Nanobody swaps along a strand edge of an Amycolatopsis Ig-like domain repeat protein

The surface covered by this nanobody consisted of an exposed strand edge, a hydrophobic patch beside it and several flanking charges. It belongs to an Ig-like domain repeat protein from an unclassified Amycolatopsis, and the sequence shown may be a single domain of that protein. Every structure and outcome here was computed, and none was measured.

Target: MLTTALLLGFSPAAIAASEGSLSVQPARGATGAQVEVRIVCPEEQPFHFRPLLPVESTALAVSGAVDPLRSTADLPATVRTVPPGRYSVSVRCEGRGGNGLIAYRTLTTTFTVVPKTTAPSTPPPKKPQVPRVPRGGVATGDGTFSAIR

Starting nanobody: DVQLVESGGGSVQAGGSLRLSCAASGKISSKYAMGWFRQAPGKEREGVAAGYFTEDLTYYADSVKGRFTVSLDNAENTVYLQMNSLKPEDTALYYCAAMVKRVSGNSVSFVVDYWGQGTQVTVSS

Structure prediction before any mutation:
């Protein structure tokens, strides 16, 4: 009976839909990572705002197209090769009024570029290697002990 | 008690650029949009562009979209109009205005409370 309300886990983006929102998910990533840019243009009468590309960012290479009939978009992006740090992300929303008036709203957010982690590699080949030098030809070689000192 | 003072008008050849400025001499309530109207000889006065000091919201007439950019400097209490790719049809007296947005049905209009005296822009062929 009481379950559904608790599952809603309301997000701030849903509550801010009337003013629009811009987010990147995840909001952090290393160079080369894939992220998603979510655009929700404001719902503000009489304008029907739509996302207007490009998405501006030094940290993100955003691709894909927007549906000109929708106030929202989800666009794939790749983290560019830039130093770790915080970067701005912005996009405009465009709306037309009934009397030839065009309105723009700018949405902004941030994205954090993190250092690239070194992934563990597979162990080196386990195959015993054929000795490079037969001890034979060398077999003249008396073992100088590794008198290393 | 607000006075609006325009500057930056002048003559330019087609394809050229001009930048208009309008400084407000008094406090401007955050409810005001500030922007530009123009009146060409023999035509009705028309809105050109407007914006707000307190939010990233701008308006443009379709005829100037992509060529003109309105911007506002909150610290200087000043609105600008960057006019690029000027055409002879842009020849007009340009007025700075402080105005309140009104929404009526599917239309947006602006009620102007303060006008500047205007600055002439002339674009020759």
């Amino acid at each position: 009976m009481l379950t559904t309300a608790l599952l809603l886990g309301f997000s701030p983006a849903a509550i801010a839909a009337s003013e629009g929102s811009l987010s990147v998910q995840p909001a952090r990533g290393a160079t080369g990572a894939q992220v998603e840019v979510r655009i929700v243009c404001p719902e503000e009468q009489p304008f029907h705002f739509r996302p207007l590309l490009p998405v501006e960012s030094t940290a993100l290479a955003v691709s894909g197209a927007v549906d000109p009939l929708r106030s929202t978009a989800d666009l794939p992006a790749t983290v560019r090769t830039v130093p770790p740090g915080r970067y701005s992300v912005s996009v405009r929303c465009e709306g037309r009024g009934g009397n030839g008036l065009i309105a723009y709203r700018t949405l902004t957010t941030t994205f954090t570029v993190v250092p690239k982690t070194t992934a563990p590699s597979t162990p080196p080949p386990k195959k015993p290697q054929v000795p490079r030098v037969p001890r034979g030809g060398v077999a003249t070689g008396d073992g100088t002990f590794s008198a290393i000192r | 008690d607000v006075q609006l003072v325009e500057s930056g008008g002048g003559s330019v050849q087609a394809g050229g650029s001009l930048r208009l400025s309008c400084a407000a001499s008094g406090k401007i309530s955050s409810k005001y949009a500030m922007g530009w109207f123009r009146q060409a000889p023999g035509k009705e006065r028309e809105g050109v562009a407007a914006g707000y000091f307190t939010e990233d919201l701008t308006y443009y007439a379709d005829s100037v979209k992509g060529r003109f950019t309105v911007s506002l400097d909150n610290a200087e209490n000043t609105v600008y109009l960057q006019m690029n790719s000027l055409k002879p049809e842009d020849t007009a007296l340009y007025y700075c205005a402080a105005m309140v947005k009104r929404v009526s049905g599917n239309s947006v209009s602006f009620v102007v409370d303060y006008w500047g005296q205007g600055t002439q822009v002339t674009v020759s062929s």

Numbering runs sequentially along each chain, without an antibody scheme. At the start, binder D56, T58, Y60 and D62 formed backbone hydrogen bonds with target T106, Y104, I102 and G100, respectively. Binder Y59 and V108 covered the patch made by target P46, F47, L101 and A103. Salt bridges joined binder E55, D62, K65 and K101 to target R105, R96, E94 and E44, in that order.

1. Y59Q/G105Y was predicted to bind far more weakly than the start. Y59 in CDR2 had rested against target F47, L101 and A103, while G105 in CDR3 only grazed target P46. The variant could not be placed reliably. Losing an aromatic ring over the patch may have hurt, as may replacing a flexible glycine, but the two effects could not be separated.

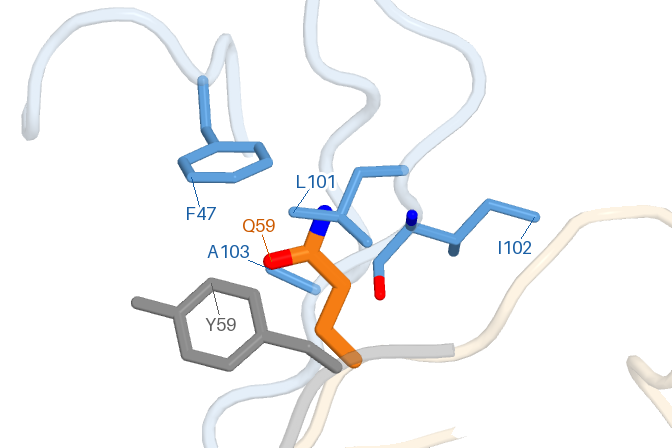
Y59Q, laid onto the earlier pose, with the old side chain gray, the new one orange and target F47, L101, I102 and A103 blue. Only one of the repeated predictions is pictured each time, with dashes for its possible hydrogen bonds; the text follows the consensus of the predictions, so the two can differ.

2. T58V/F110Y also underperformed badly in silico. T58 in CDR2 had paired with the backbone of target Y104, and F110 in CDR3 had lightly brushed target L101. No trustworthy pose emerged. Valine can make the same backbone bond as threonine, so the old contacts did not settle the cause.

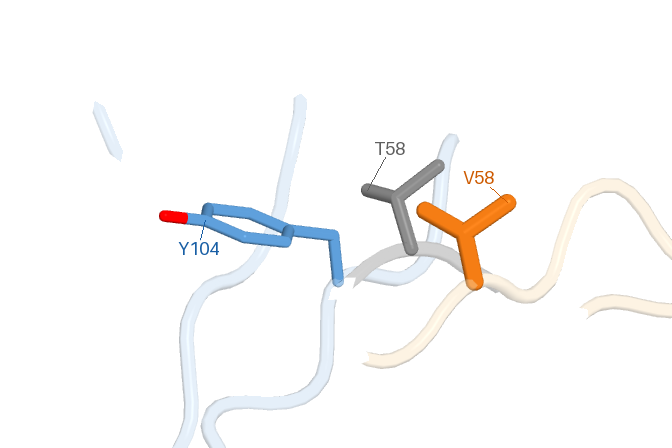
T58V beside target Y104.

3. L57I was predicted to be tolerated, with essentially no change. Either CDR2 side chain lay against target R105, whose long aliphatic stem can accommodate a hydrophobic neighbor. Binder S107 picked up a contact with target N99 to no clear benefit, and the start remained the running best.

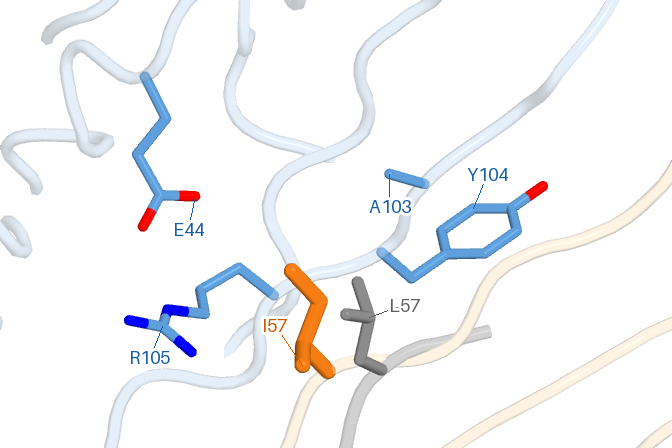
L57I with target E44, A103, Y104 and R105.

4. With D56T, predicted binding was improved. The CDR2 aspartate had touched target T106 and paired with it backbone to backbone. Threonine kept the packing and hydrogen-bonded to that backbone through its side chain, as the pose shifted and binder S107 met target N99. A neutral, strand-favoring residue with a hydroxyl plausibly suited this edge better. This design became the running best.

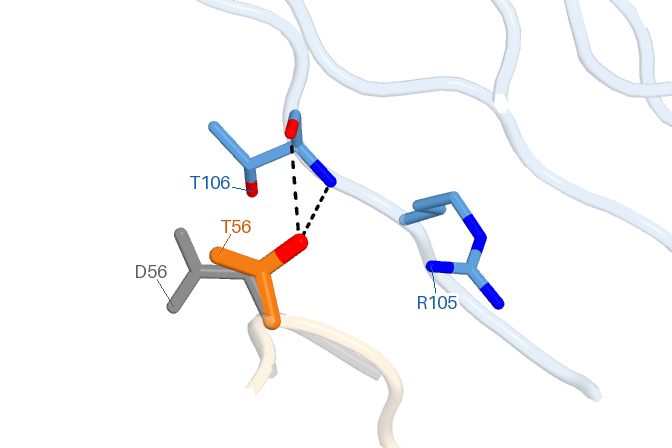
D56T next to target R105 and T106.

5. M34L/Y59F outperformed the running best in silico. Position 34 in CDR1 had no lasting target contact before or after, and F59 covered target F47, L101 and A103 as tyrosine had. The pose moved, giving binder V108 a backbone bond with target G97. Binder K101, N106 and S107 lost their respective links to target E44, G98 and N99. Removing a hydroxyl from a greasy site could explain the gain, although this design did not isolate it. Both swaps were carried forward.

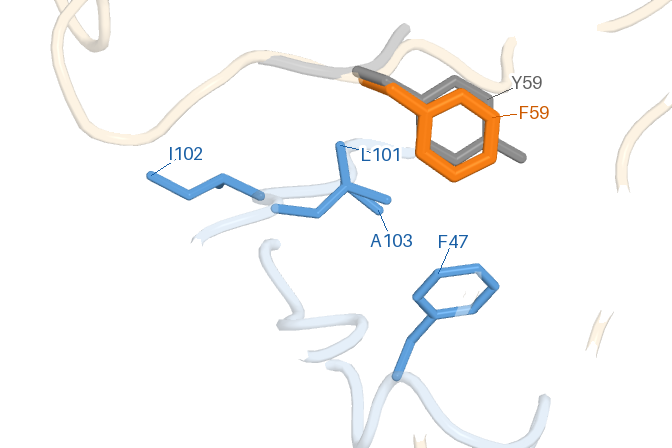
Y59F among target F47, L101, I102 and A103.

6. L57E was predicted to destabilize the complex severely. Glutamate still leaned on target R105, but it formed no salt bridge there and sat near the like charge of target E44. In the shifted pose, binder E55 lost its bridge to target R105, and binder T56 came away from target T106. Repulsion may have dislodged this end of CDR2.

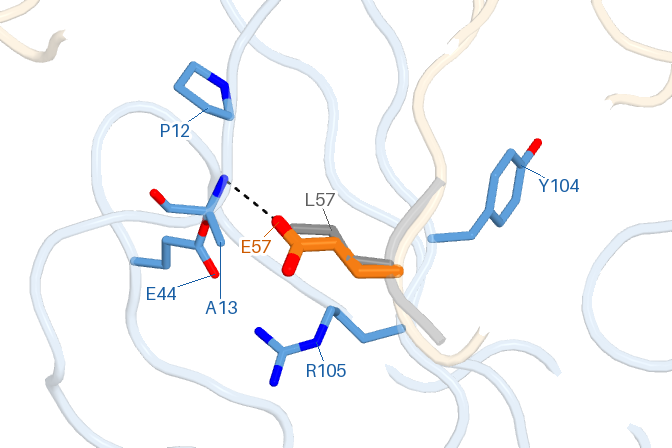
L57E with target P12, A13, E44, Y104 and R105, the old binder laid onto the new pose.

7. Predicted binding was sharply reduced by L57Q/V108L. Q57 stayed against target R105. In CDR3, L108 still reached target P46, F47 and L101, but gave up valine's packing and backbone bond with target G97 and bonded to target N99 instead. The pose shifted, and binder E55 lost its salt bridge, though binder T56 gained backbone pairing with target T106. Polarity at 57, bulk at 108 or both could have been responsible.

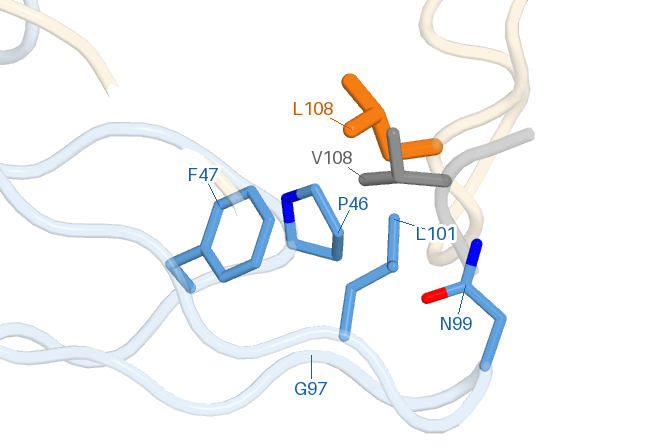
V108L with target P46, F47, G97, N99 and L101.

8. L57I, now made on the updated running best, was predicted to bind more weakly. Isoleucine touched target A103 as well as R105, while binder V108 traded its backbone bond with target G97 for a bond to N99. That rearrangement may have outweighed the added contact. The same swap had been neutral in design 3, so its effect appeared to depend on the surrounding sequence.

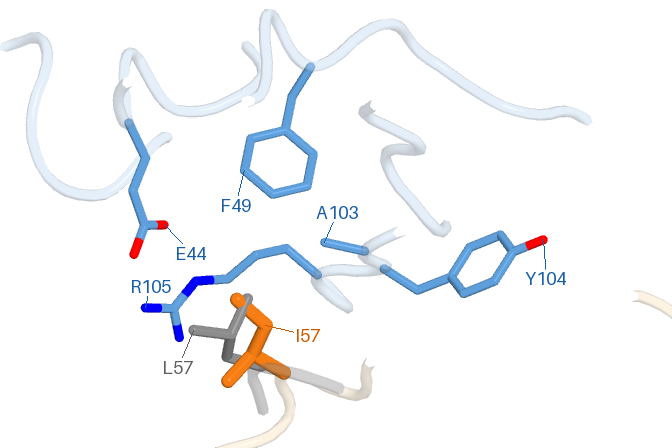
L57I near target E44, F49, A103, Y104 and R105.

9. K101W/N106G was predicted to stabilize the complex. In CDR3, K101 had been without a steady partner since design 5, whereas tryptophan settled against target F47. Binder F110 also closed in on target L101. Binder N106 had only skimmed target P46, G97 and G98, and glycine kept just a faint touch with P46. Fuller cover of the hydrophobic patch was a likely reason, though glycine may have helped the loop adjust. Both swaps entered the running best.

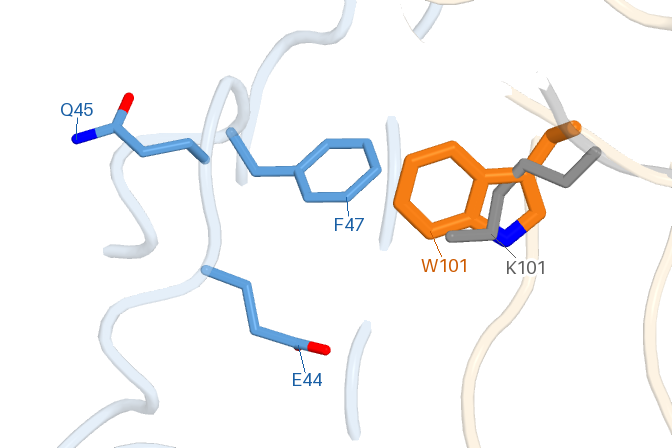
K101W with target E44, Q45 and F47.

10. The reversion F59Y was predicted to be highly damaging. Tyrosine retained target F47 and A103 but lost L101, and binder V108 gained a bond to target N99. Since only a hydroxyl had been added, this was direct support for a wholly nonpolar ring at 59, at least in this background.

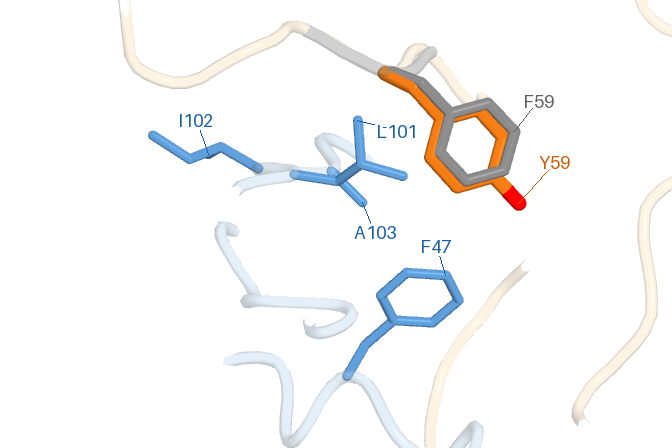
F59Y beside target F47, L101, I102 and A103.

11. E55Y/S107W underperformed in silico by a wide margin. In CDR2, Y55 found no stable partner to replace the salt bridge with target R105. In CDR3, W107 lay against target N99, where serine had made only glancing contact with G97, G98 and N99. Binder T56 exchanged its side-chain bond and packing at target T106 for backbone pairing, and binder D62 lost packing with target G100. The missing charge pair was a plausible cause, but the tryptophan could not be ruled out.

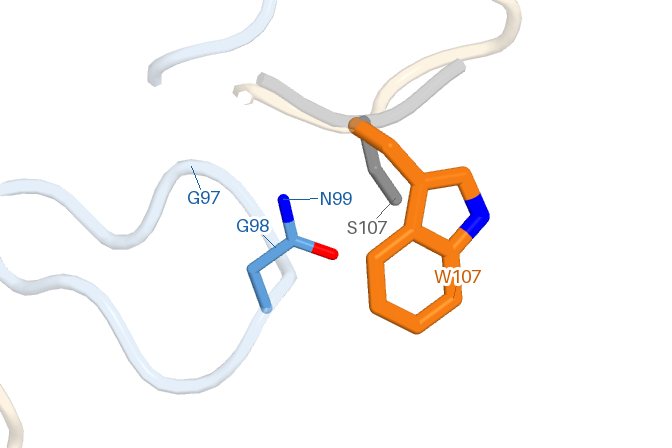
S107W with target G97, G98 and N99, the old binder laid onto the new pose.

12. F59H was predicted to bind much more weakly. Phenylalanine had spanned target F47, L101 and A103, and the histidine variant gave no dependable pose. Its smaller, more polar ring was probably a poor match for that patch, suggesting that aromaticity alone was not enough.

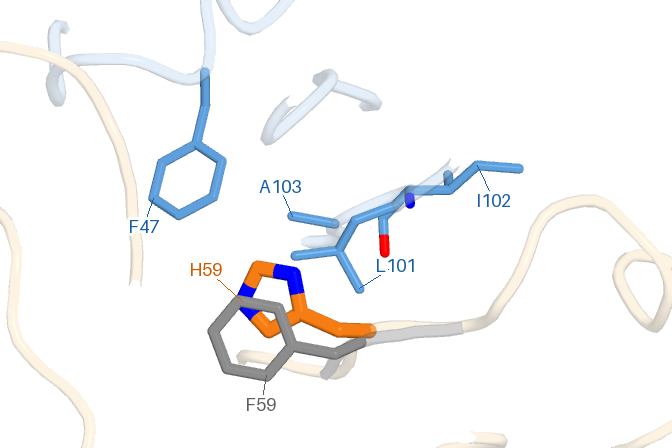
F59H, laid onto the earlier pose, with target F47, L101, I102 and A103.

13. F110Y on its own greatly reduced predicted binding. Tyrosine lost the contact that phenylalanine had made with target L101. As the pose shifted, binder W101 moved from target F47 to target L101, and binder D62 lost packing with target G100. One added hydroxyl again seemed enough to disturb the hydrophobic cluster.

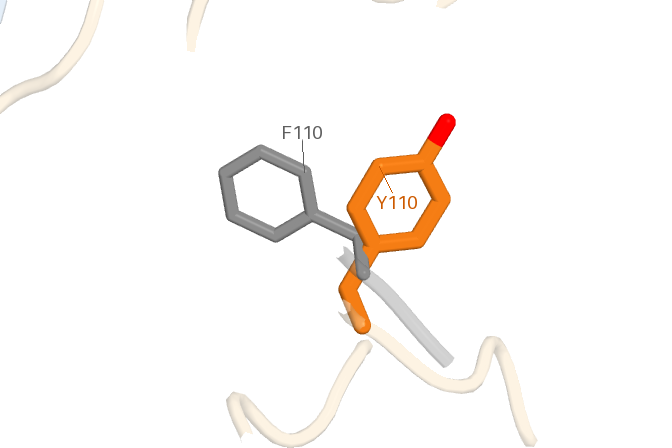
F110Y, the old binder laid onto the new pose, with no target residue close enough to be drawn.

14. L57R/V103D was predicted to destabilize the complex heavily. Binder L57 had rested on target R105, and V103 in CDR3 on target P46. The new placement was too uncertain to read. Arginine next to arginine could repel, and aspartate would be costly to bury against proline, so either swap might have done the harm.

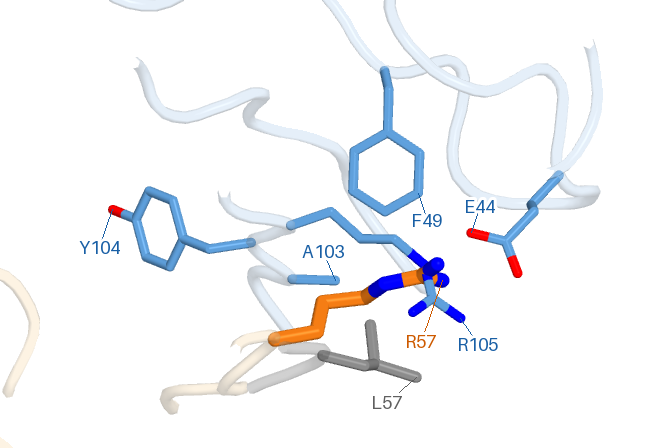
L57R, laid onto the earlier pose, with target E44, F49, A103, Y104 and R105.

15. For E55Y/F59Y, predicted binding was drastically reduced. Binder E55 had bridged to target R105, and F59 had covered target F47, L101 and A103. No reliable pose showed what replaced those contacts. F59Y had already been very damaging alone in design 10, so the share due to E55Y remained unknown.

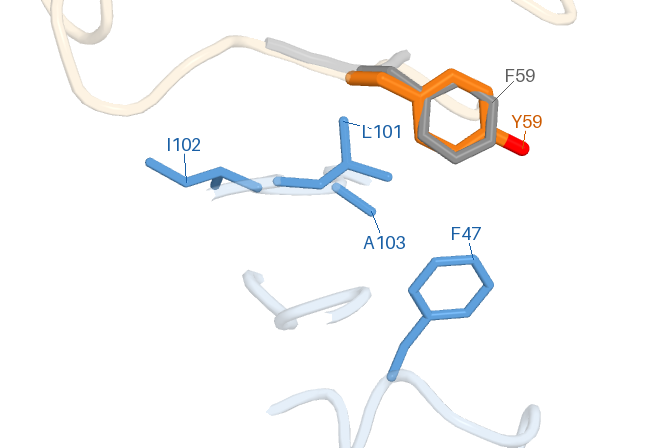
F59Y, laid onto the earlier pose, with target F47, L101, I102 and A103.

The best overall was design 9, which carried M34L/D56T/Y59F/K101W/N106G. It had a confidently modelled interface and was predicted to bind far more tightly than the start.

Final nanobody: DVQLVESGGGSVQAGGSLRLSCAASGKISSKYALGWFRQAPGKEREGVAAGYFTETLTFYADSVKGRFTVSLDNAENTVYLQMNSLKPEDTALYYCAAMVWRVSGGSVSFVVDYWGQGTQVTVSS

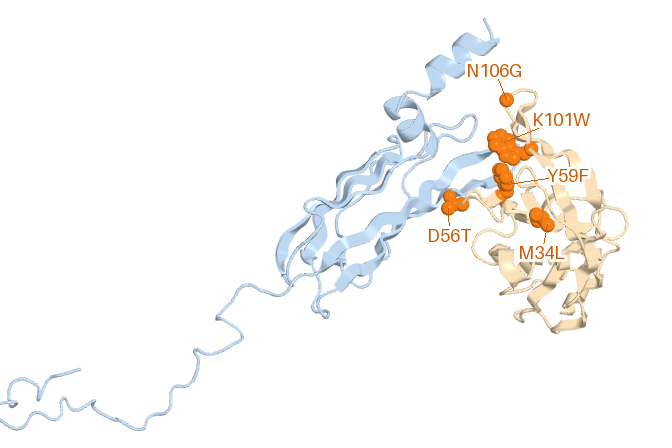
The whole final complex, with the target pale blue, the binder pale orange and the side chains that differ from the start as orange spheres.

The predictions favored a binder that paired with the target's strand edge through the backbones of T58, Y60 and D62, with threonine at 56 bonding to target T106. Binder E55, D62 and K65 supplied opposite charges to target R105, R96 and E94, although the last two binder positions were never varied. Leucine was the most dependable choice at binder 57, where isoleucine was neutral at best and every design with a polar or charged replacement fared much worse.

Over target P46, F47, L101 and A103, the predictions favored a hydrophobic cluster of binder F59, W101, V103, V108 and F110. The benefit of W101 was never separated from that of G106, and L34 was never tested alone. The clearest things to avoid were a hydroxyl on the ring at binder 59 or 110, histidine at 59, and a negative charge at 57 near target E44.